# Shaping a minibinder for a tetratricopeptide repeat protein

The target is a tetratricopeptide repeat protein from Candidatus Microthrix sp., possibly a single domain of it. The site of interest is mostly helical, mixing nonpolar, polar and charged side chains beside a loop.

Target sequence: MCHPPSEGVGKRPRQPHPPPALGIGLGSLGDDYRDQGNLADAVGAHTESVTHYRRVLESDPDNPTYLRDLGIGLGSLGNDYRGQGNLADAVGAHTESVTHRRRVLESDPDNQRWISELDRALQKLTDLRGTNEN

Starting binder, 73 residues: MSVFDADAFREADSPDQAVQLWHEALHRYQEVSASPSDASSAERREAHRLLLQSLKVLEKVEKEEARERRRRR

Predicted starting complex, target first:
Amino acid sequence: MCHPPSEGVGKRPRQPHPPPALGIGLGSLGDDYRDQGNLADAVGAHTESVTHYRRVLESDPDNPTYLRDLGIGLGSLGNDYRGQGNLADAVGAHTESVTHRRRVLESDPDNQRWISELDRALQKLTDLRGTNEN
Amino acid sequence: MSVFDADAFREADSPDQAVQLWHEALHRYQEVSASPSDASSAERREAHRLLLQSLKVLEKVEKEEARERRRRR
């Protein structure tokens, strides 16, 4: 078998872009684990969701829906890390979430829902900084 | 609520100060948006501009904090 179908030479093929719905499914799975108190598996699922949304975002890097989905996933991951007492990683995840949510809002600055979401993300980060400085 | 000035935005250099400016700008924006009988769309546009300016301050402080975190690792 010298020539596998459509892949050409023996190097690893480029992975297809995963569909956006897979990121939502992984996020929901992480939320279920969190609701069960299983923070380790919540972190795993939310990390995979974030990784997925980064790949989706590569297809349209300024897409506000993809940026918002990534920001949501990072916020969930930050909450999981905080629940584990891993405050450094919680700060990191929430900081990145704020960055993406700020870009989402810049695309439609009158969007009241996105204003509220950014404000909530900032509050999470402020709360962590207060805890981290104690 | 108050008149914002460029000194407050320029002088903010900590995460807490940046978030405080965001909250003040957001509060003002919500206030002018809740008054539909006010004829001043210019006031609404200015409040919104200040909200966006507070986002730039947040970005500046975020970048500085990230730089500090990398130095500590």
């Amino acid at each position: 078998m010298c020539h596998p179908p459509s892949e050409g030479v023996g190097k690893r093929p480029r992975q297809p872009h995963p569909p956006p719905a897979l990121g939502i499914g992984l996020g929901s799975l992480g939320d279920d684990y969190r609701d069960q108190g299983n923070l380790a598996d919540a972190v795993g699922a939310h990390t995979e969701s974030v990784t997925h949304y980064r790949r989706v975002l590569e297809s349209d890097p300024d897409n506000p829906t993809y940026l918002r989905d990534l920001g949501i996933g990072l916020g969930s991951l930050g909450n999981d890390y905080r629940g584990q007492g891993n405050l450094a990683d919680a700060v990191g995840a929430h900081t990145e979430s704020v960055t993406h949510r700020r870009r989402v809002l810049e695309s439609d600055p009158d969007n009241q829902r996105w204003i509220s979401e950014l404000d909530r993300a900032l509050q999470k980060l402020t709360d962590l900084r207060g805890t981290n400085e104690n | 609520m108050s008149v914002f000035d460029a000194d407050a935005f320029r002088e903010a250099d900590s995460p807490d100060q940046a978030v405080q400016l965001w909250h003040e700008a957001l509060h003002r924006y919500q206030e002018v948006s809740a008054s539909p009988s006010d004829a001043s769309s210019a006031e609404r546009r200015e409040a919104h501009r200040l909200l966006l300016q507070s986002l730039k301050v947040l970005e500046k402080v975020e970048k500085e904090e990230a730089r500090e975190r990398r130095r500590r690792r």

All structures and binding effects here come from computational prediction, not measurement. Each trial mutates the parent, meaning the best binder so far. The starting design has no reliable placement on the target.

## Trial 1: H to F at position 48, L to A at 52, E to S at 59, R to K at 73

Is this variant an upgrade or a downgrade? A predicted downgrade. Three mutations alter helix 3, and one swaps the basic residue at the binder's tail. Neither design docks reliably, so contacts cannot explain the loss.

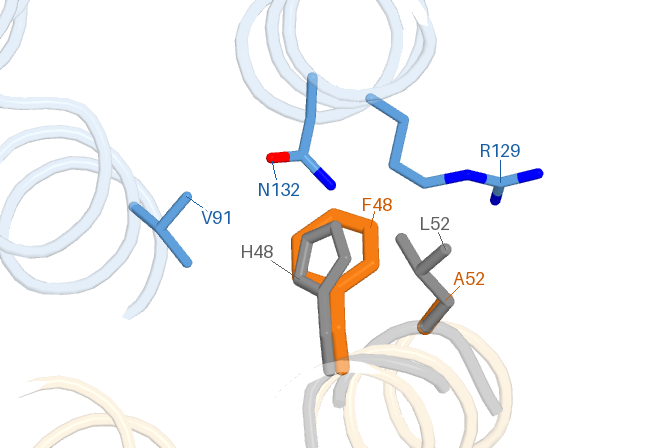
H to F at position 48 and L to A at 52 are overlaid near target V91, R129 and N132, with old side chains gray, new ones orange and target residues blue. Only one of the repeated predictions is pictured each time, with dashes for its possible hydrogen bonds; the text goes by what most predictions agree on, which may be fewer bonds.

## Trial 2: L to K at position 26, E to R at 62

Does this pair leave binding as it is, or shift it? It impairs predicted binding. Helices 2 and 3 both become more positive, but the binder still finds no dependable position.

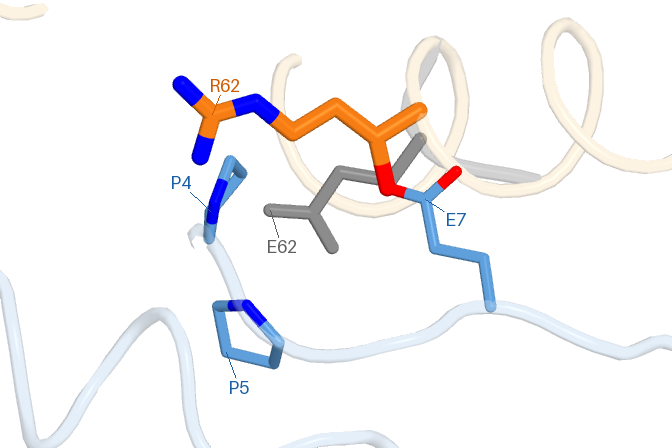
E to R at position 62 is overlaid near target P4, P5 and E7.

## Trial 3: P to W at position 15, W to I at 22

Can these mutations be regarded as beneficial? No, they are predicted to be detrimental. Helix 2 gains a large aromatic ring at one position and loses one at another, with no trustworthy contacts to interpret.

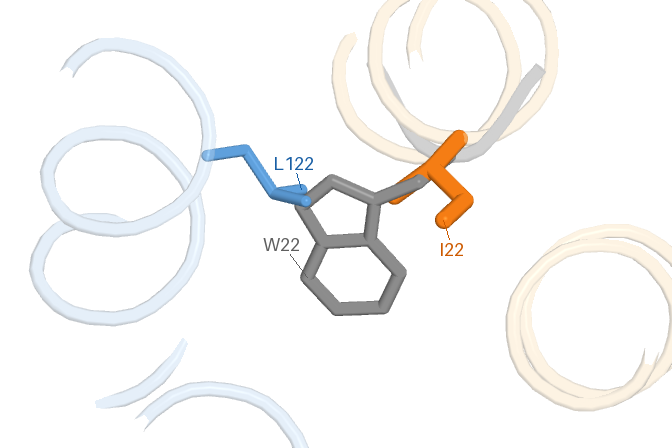
W to I at position 22 is overlaid near target L122.

## Trial 4: W to L at position 22, L to I at 26, E to D at 59, E to S at 62

What would you tell a colleague about this variant's binding? It is predicted to be poorer than the parent's. The helix 2 positions stay nonpolar, while helix 3 has one acid shortened and another removed. Placement remains uncertain.

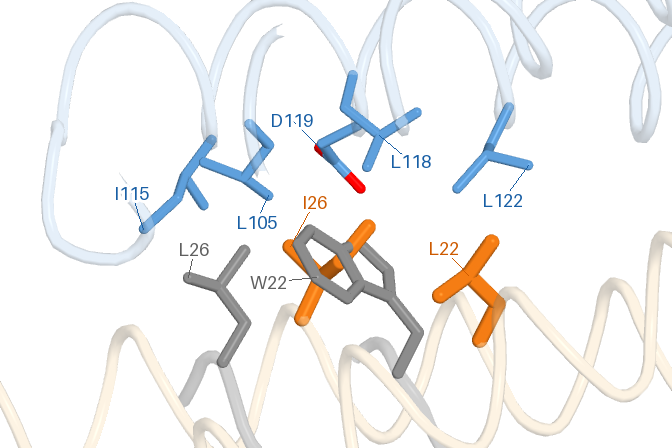
W to L at position 22 and L to I at 26 appear with target L105, I115, L118, D119 and L122.

## Trial 5: H to T at position 48, L to W at 55

Would the binder bind better or worse? Worse, by prediction. Helix 3 trades a histidine for a smaller polar residue and a leucine for a bulky ring, without settling on the target.

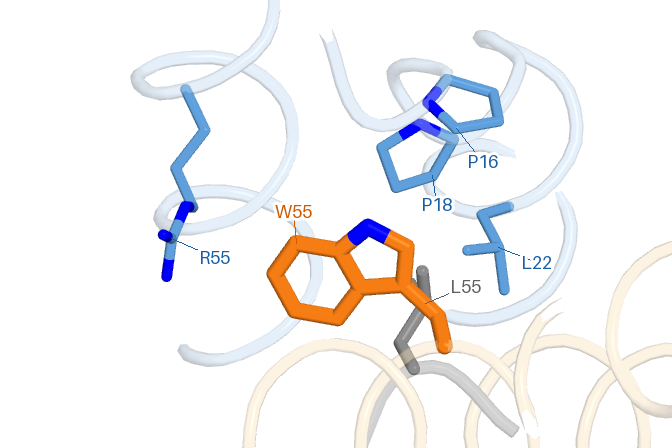
L to W at position 55 is overlaid near target P16, P18, L22 and R55.

## Trial 6: Y to K at position 29, L to R at 51

What is the expected effect on binding? It is expected to diminish. Flexible positive side chains replace an aromatic on helix 2 and a leucine on helix 3. Lost nonpolar packing is possible, but no reliable complex supports that inference.

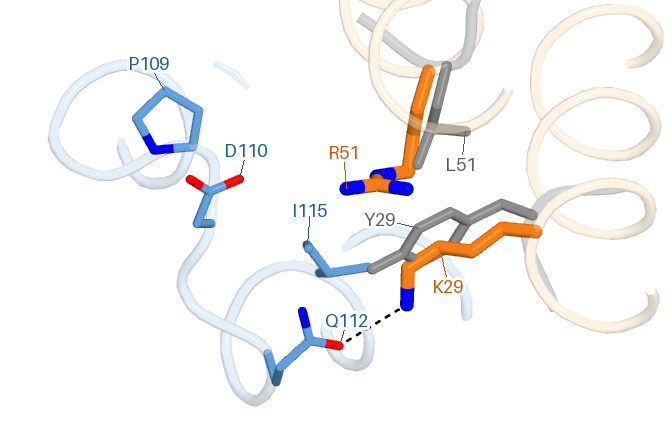
Y to K at position 29 and L to R at 51 are overlaid near target P109, D110, Q112 and I115.

## Trial 7: P to E at position 15, V to T at 19, L to I at 58, R to I at 69

Do these four make an upgrade or a downgrade? A downgrade in computed binding. Helix 2 grows more polar and helix 3 less so, and the docking stays too uncertain to supply a reason.

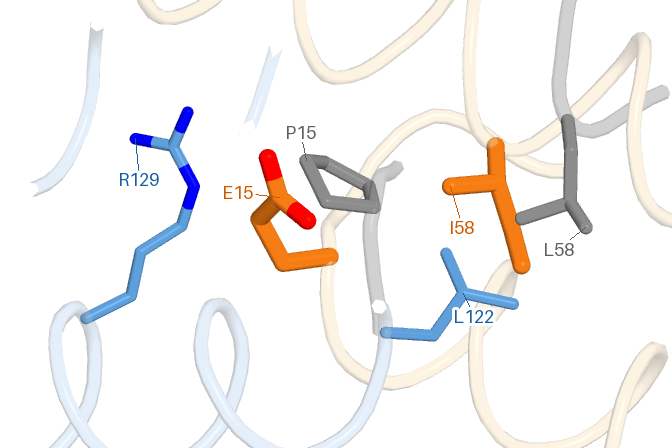
P to E at position 15 and L to I at 58 appear with target L122 and R129.

## Trial 8: Y to H at position 29, E to D at 65

Does binding stay level or move? Modelled binding falls. The mutations keep a ring on helix 2 and an acid on helix 3, each smaller than before. Again, no firm contacts explain the result.

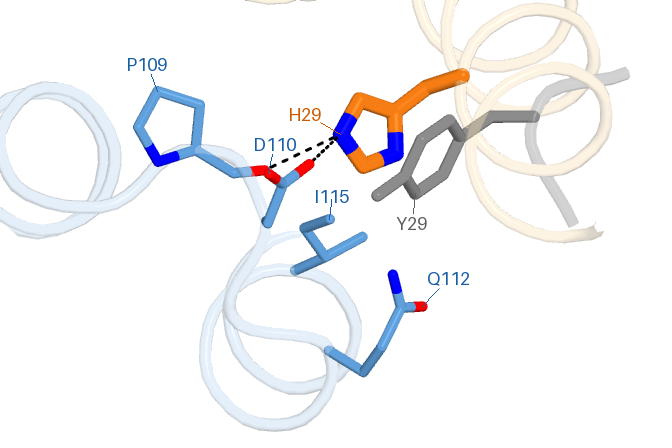
Y to H at position 29 appears with target P109, D110, Q112 and I115.

## Trial 9: P to G at position 15, D to Y at 16

Is this pair beneficial for engaging the target? No, the prediction is unfavorable. Helix 2 exchanges rigid proline for flexible glycine and an acid for an aromatic, without gaining a clear placement. The starting design remains the parent.

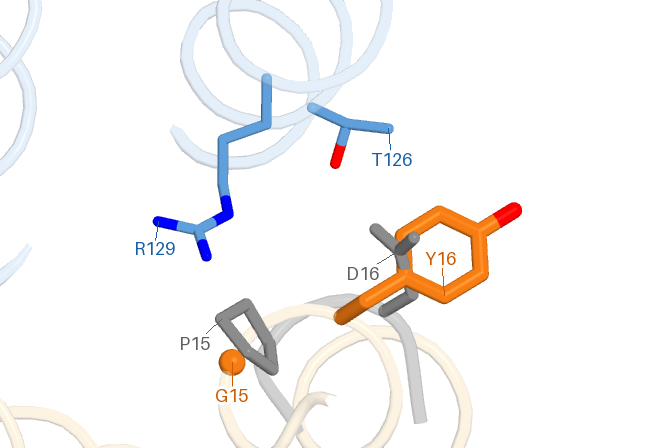
P to G at position 15 and D to Y at 16 appear with target T126 and R129.

## Trial 10: P to L at position 15, S to R at 33

If a colleague asks how this variant compares with the parent, what is your opinion? It is predicted to bind far more strongly, and it becomes the parent.

The binder now docks convincingly. At one end of helix 2, L15 rests against target L125, T126 and R129, whose carbon-rich portions suit a leucine. At the other, R33 lies against target Q112 and hydrogen-bonds to it. Such widely spaced contacts may fix the helix's orientation, though neither mutation can be credited alone.

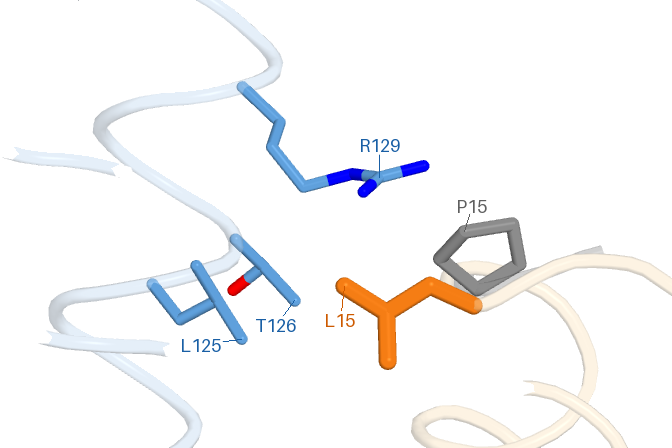
P to L at position 15 appears with target L125, T126 and R129.

## Trial 11: L to Y at position 58, E to F at 62

Is binding better or worse with these two aromatics? Far worse, in the model. In the parent, L58 meets target L122, while E62 only grazes target T95 and T99. The variant loses its reliable placement, perhaps because the rings crowd this face of helix 3.

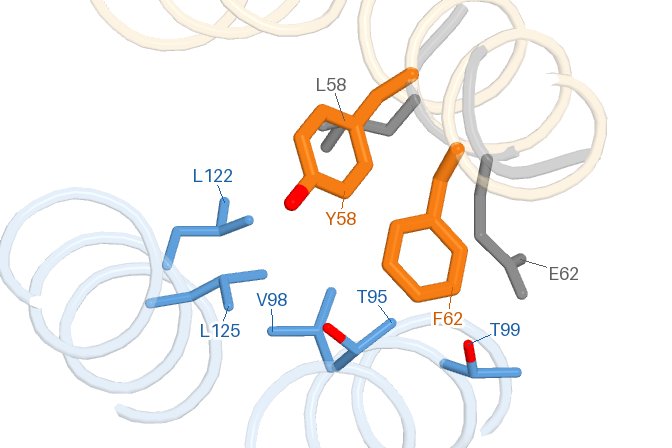
L to Y at position 58 and E to F at 62 are overlaid near target T95, V98, T99, L122 and L125.

## Trial 12: Q to R at position 30, E to G at 59

In short, what should this pair do? It is expected to enhance binding, and both mutations carry forward.

Binder Q30 hardly reaches target Q112, whereas the longer R30 hydrogen-bonds to target S116. On helix 3, G59 gives up glutamate's packing and salt bridge with target R102, but also removes a negative charge close to target E106. The new bond, the relieved repulsion or both may outweigh that loss.

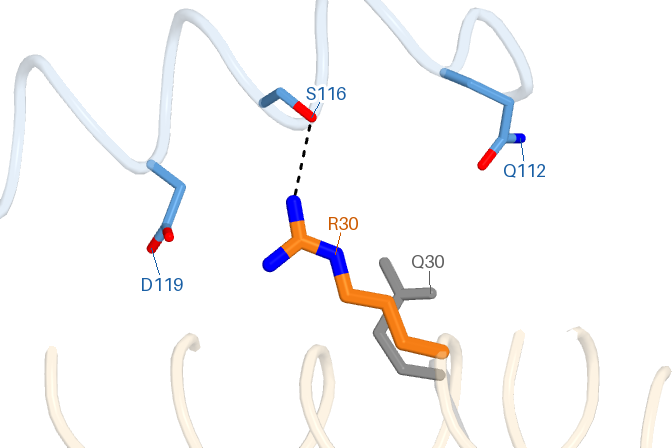
Q to R at position 30 appears with target Q112, S116 and D119.

## Trial 13: D to S at position 16, E to Q at 62

Is removing these two acids an upgrade or a downgrade? A predicted upgrade, giving a new parent.

Binder D16 sits near the like-charged target E133, while S16 makes no lasting contact. In this trial's parent, E62 hydrogen-bonds to target T99 and forms a salt bridge with target R102. Q62 hydrogen-bonds to both and adds the backbone of target T95. An amide can donate hydrogen bonds as a carboxylate cannot, which may help alongside the reduced repulsion.

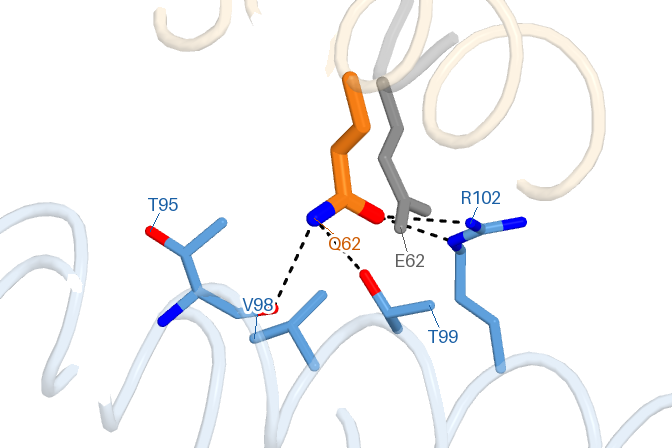
E to Q at position 62 appears with target T95, V98, T99 and R102.

## Trial 14: Y to A at position 29, L to V at 58

Do these mutations leave binding unchanged? No, they greatly impair predicted binding.

Binder Y29 hydrogen-bonds to target D110 and Q112 and leans on target I115, and alanine keeps none of this. V58 retains target R102 but loses target L122. Elsewhere, the bonds from binder R30 to target S116 and binder Q62 to target T99 disappear. Extra packing by binder W22 and L55 apparently cannot compensate.

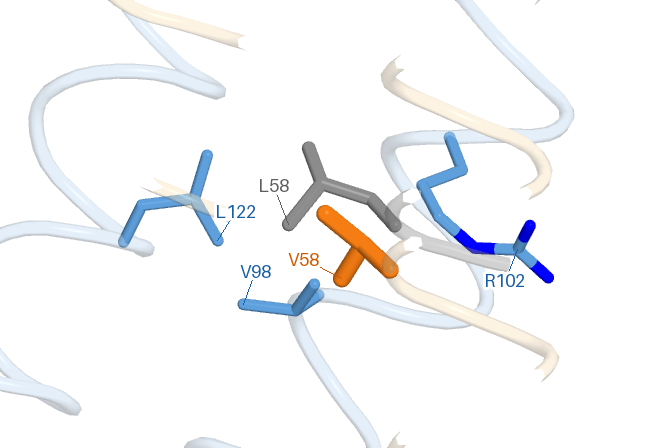
L to V at position 58 appears with target V98, R102 and L122.

## Trial 15: W to H at position 22, L to Y at 55

Can this pair be called beneficial? No, it is predicted to be severely detrimental.

Binder W22 spans target L105, I115, L118 and L122 and hydrogen-bonds to target D119, while binder L55 presses against target R102 and L105. The variant no longer docks reliably. Histidine may be too small and polar for that hydrophobic patch, and tyrosine may fit poorly at 55, but the effects are not separated.

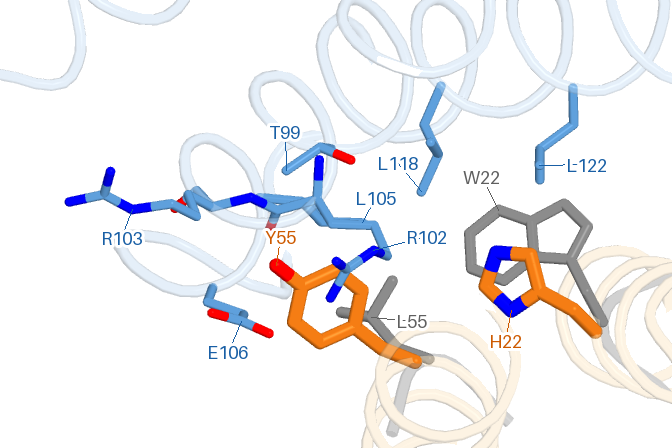
W to H at position 22 and L to Y at 55 are overlaid near target R102, L105, L118 and L122.

## Trial 16: L to I at position 15, L to A at 26

Should a colleague expect stronger, poorer or comparable binding? Far poorer, according to the prediction.

Binder I15 keeps target R129 but loses leucine's contacts with target L125 and T126. A26 no longer reaches target I115 and D119. Binder V19 picks up target L122, yet binder Y29 and R30 lose their bonds to target Q112 and S116, respectively. Altered branching and shorter reach may together loosen helix 2.

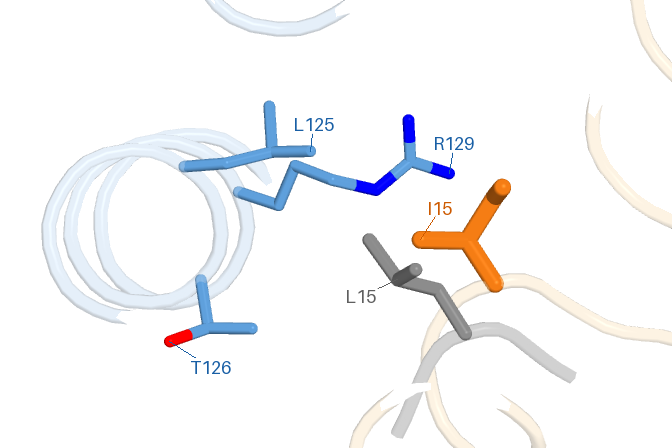
L to I at position 15 appears with target L125, T126 and R129.

## Trial 17: L to W at position 52, L to Y at 58

Would this variant bind better or worse? Much worse, as modelled, so the parent stays.

Binder L52 rests on target P109, and binder L58 on target R102 and L122. With both made aromatic, the placement becomes unreliable. Tyrosine at 58 also features in trial 11, suggesting a poor fit there, although neither trial tests it alone.

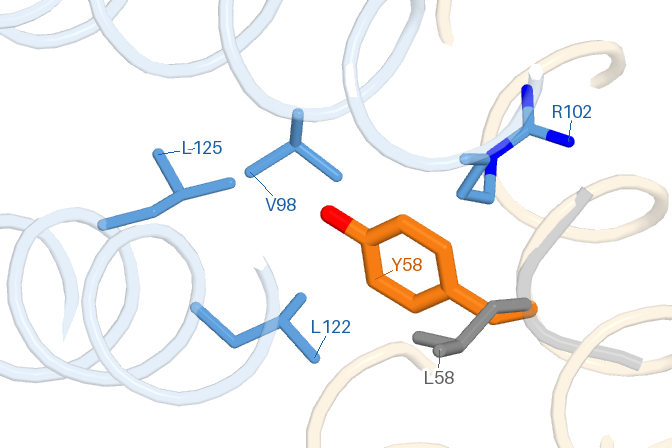
L to Y at position 58 is overlaid near target V98, R102, L122 and L125.

## Trial 18: H to N at position 23, R to S at 33, L to M at 52, E to R at 64

What effect is expected from these four? Enhanced predicted binding, and all are kept.

Binder N23 loses histidine's hydrogen bond to target D119, and S33 gives up arginine's salt bridge with target D110 and contact with target Q112. M52 covers target P109 as leucine does, and position 64 has no persistent contact either way.

Elsewhere, target D119 gains a salt bridge from binder R30 and packing from binder W22. Binder L51 takes over target I115 from binder L26 and Y29, and Y29 loses its bond to target D110. This rearrangement may help, but the mixed contacts do not clearly explain the gain.

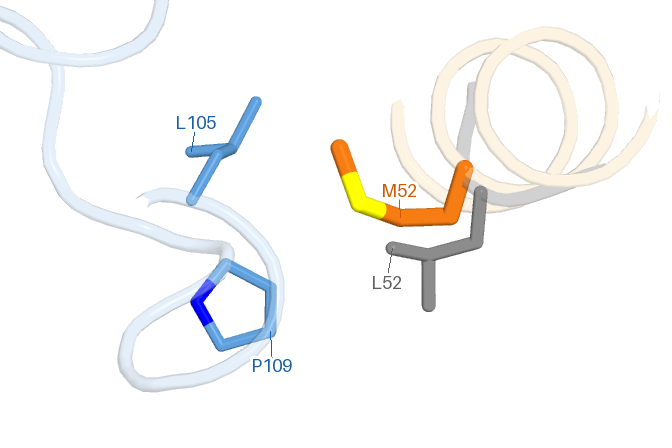
L to M at position 52 appears with target L105 and P109.

## The resulting binder

The trial 18 design is the best overall, with far better predicted binding than the start. It combines the mutations of trials 10, 12, 13 and 18, with position 33 back at serine.

Final sequence: MSVFDADAFREADSLSQAVQLWNEALHRYREVSASPSDASSAERREAHRLLMQSLKVLGKVQKREARERRRRR

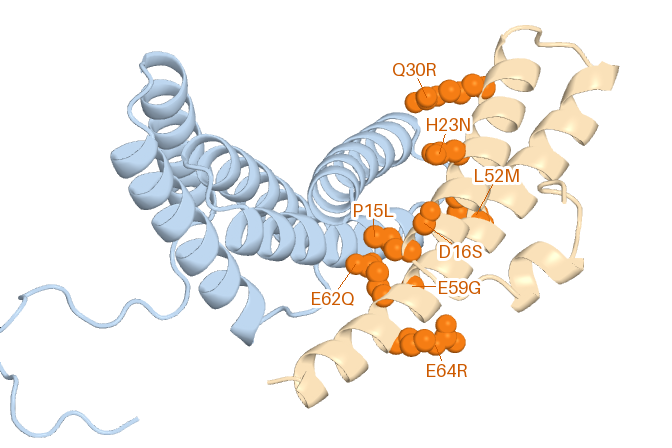
The final complex shows the target in pale blue and the binder in pale orange, with side chains that differ from the start as orange spheres.

What does this target want? The predictions favor a nonpolar center, with binder W22 across target L105, I115, L118 and L122, supported by binder V19, L26, L51, L55 and L58. On either side, they favor leucine at 15 against target L125 and R129, and leucine or methionine at 52 against target P109.

Around that center they favor matched polar partners: binder Y29 with target Q112, binder R30 with target S116 and D119, and binder H48 with target P109 and D110. Farther along helix 3, Q62 bonds to target T95, T99 and R102, and E65 pairs with target R129.

They disfavor smaller side chains at binder positions 22, 26 and 29, aromatics at 55 and 58, beta-branched residues at 15 and 58, and probably acids beside target E106 and E133. Because every trial combines mutations, each of these preferences remains an inference.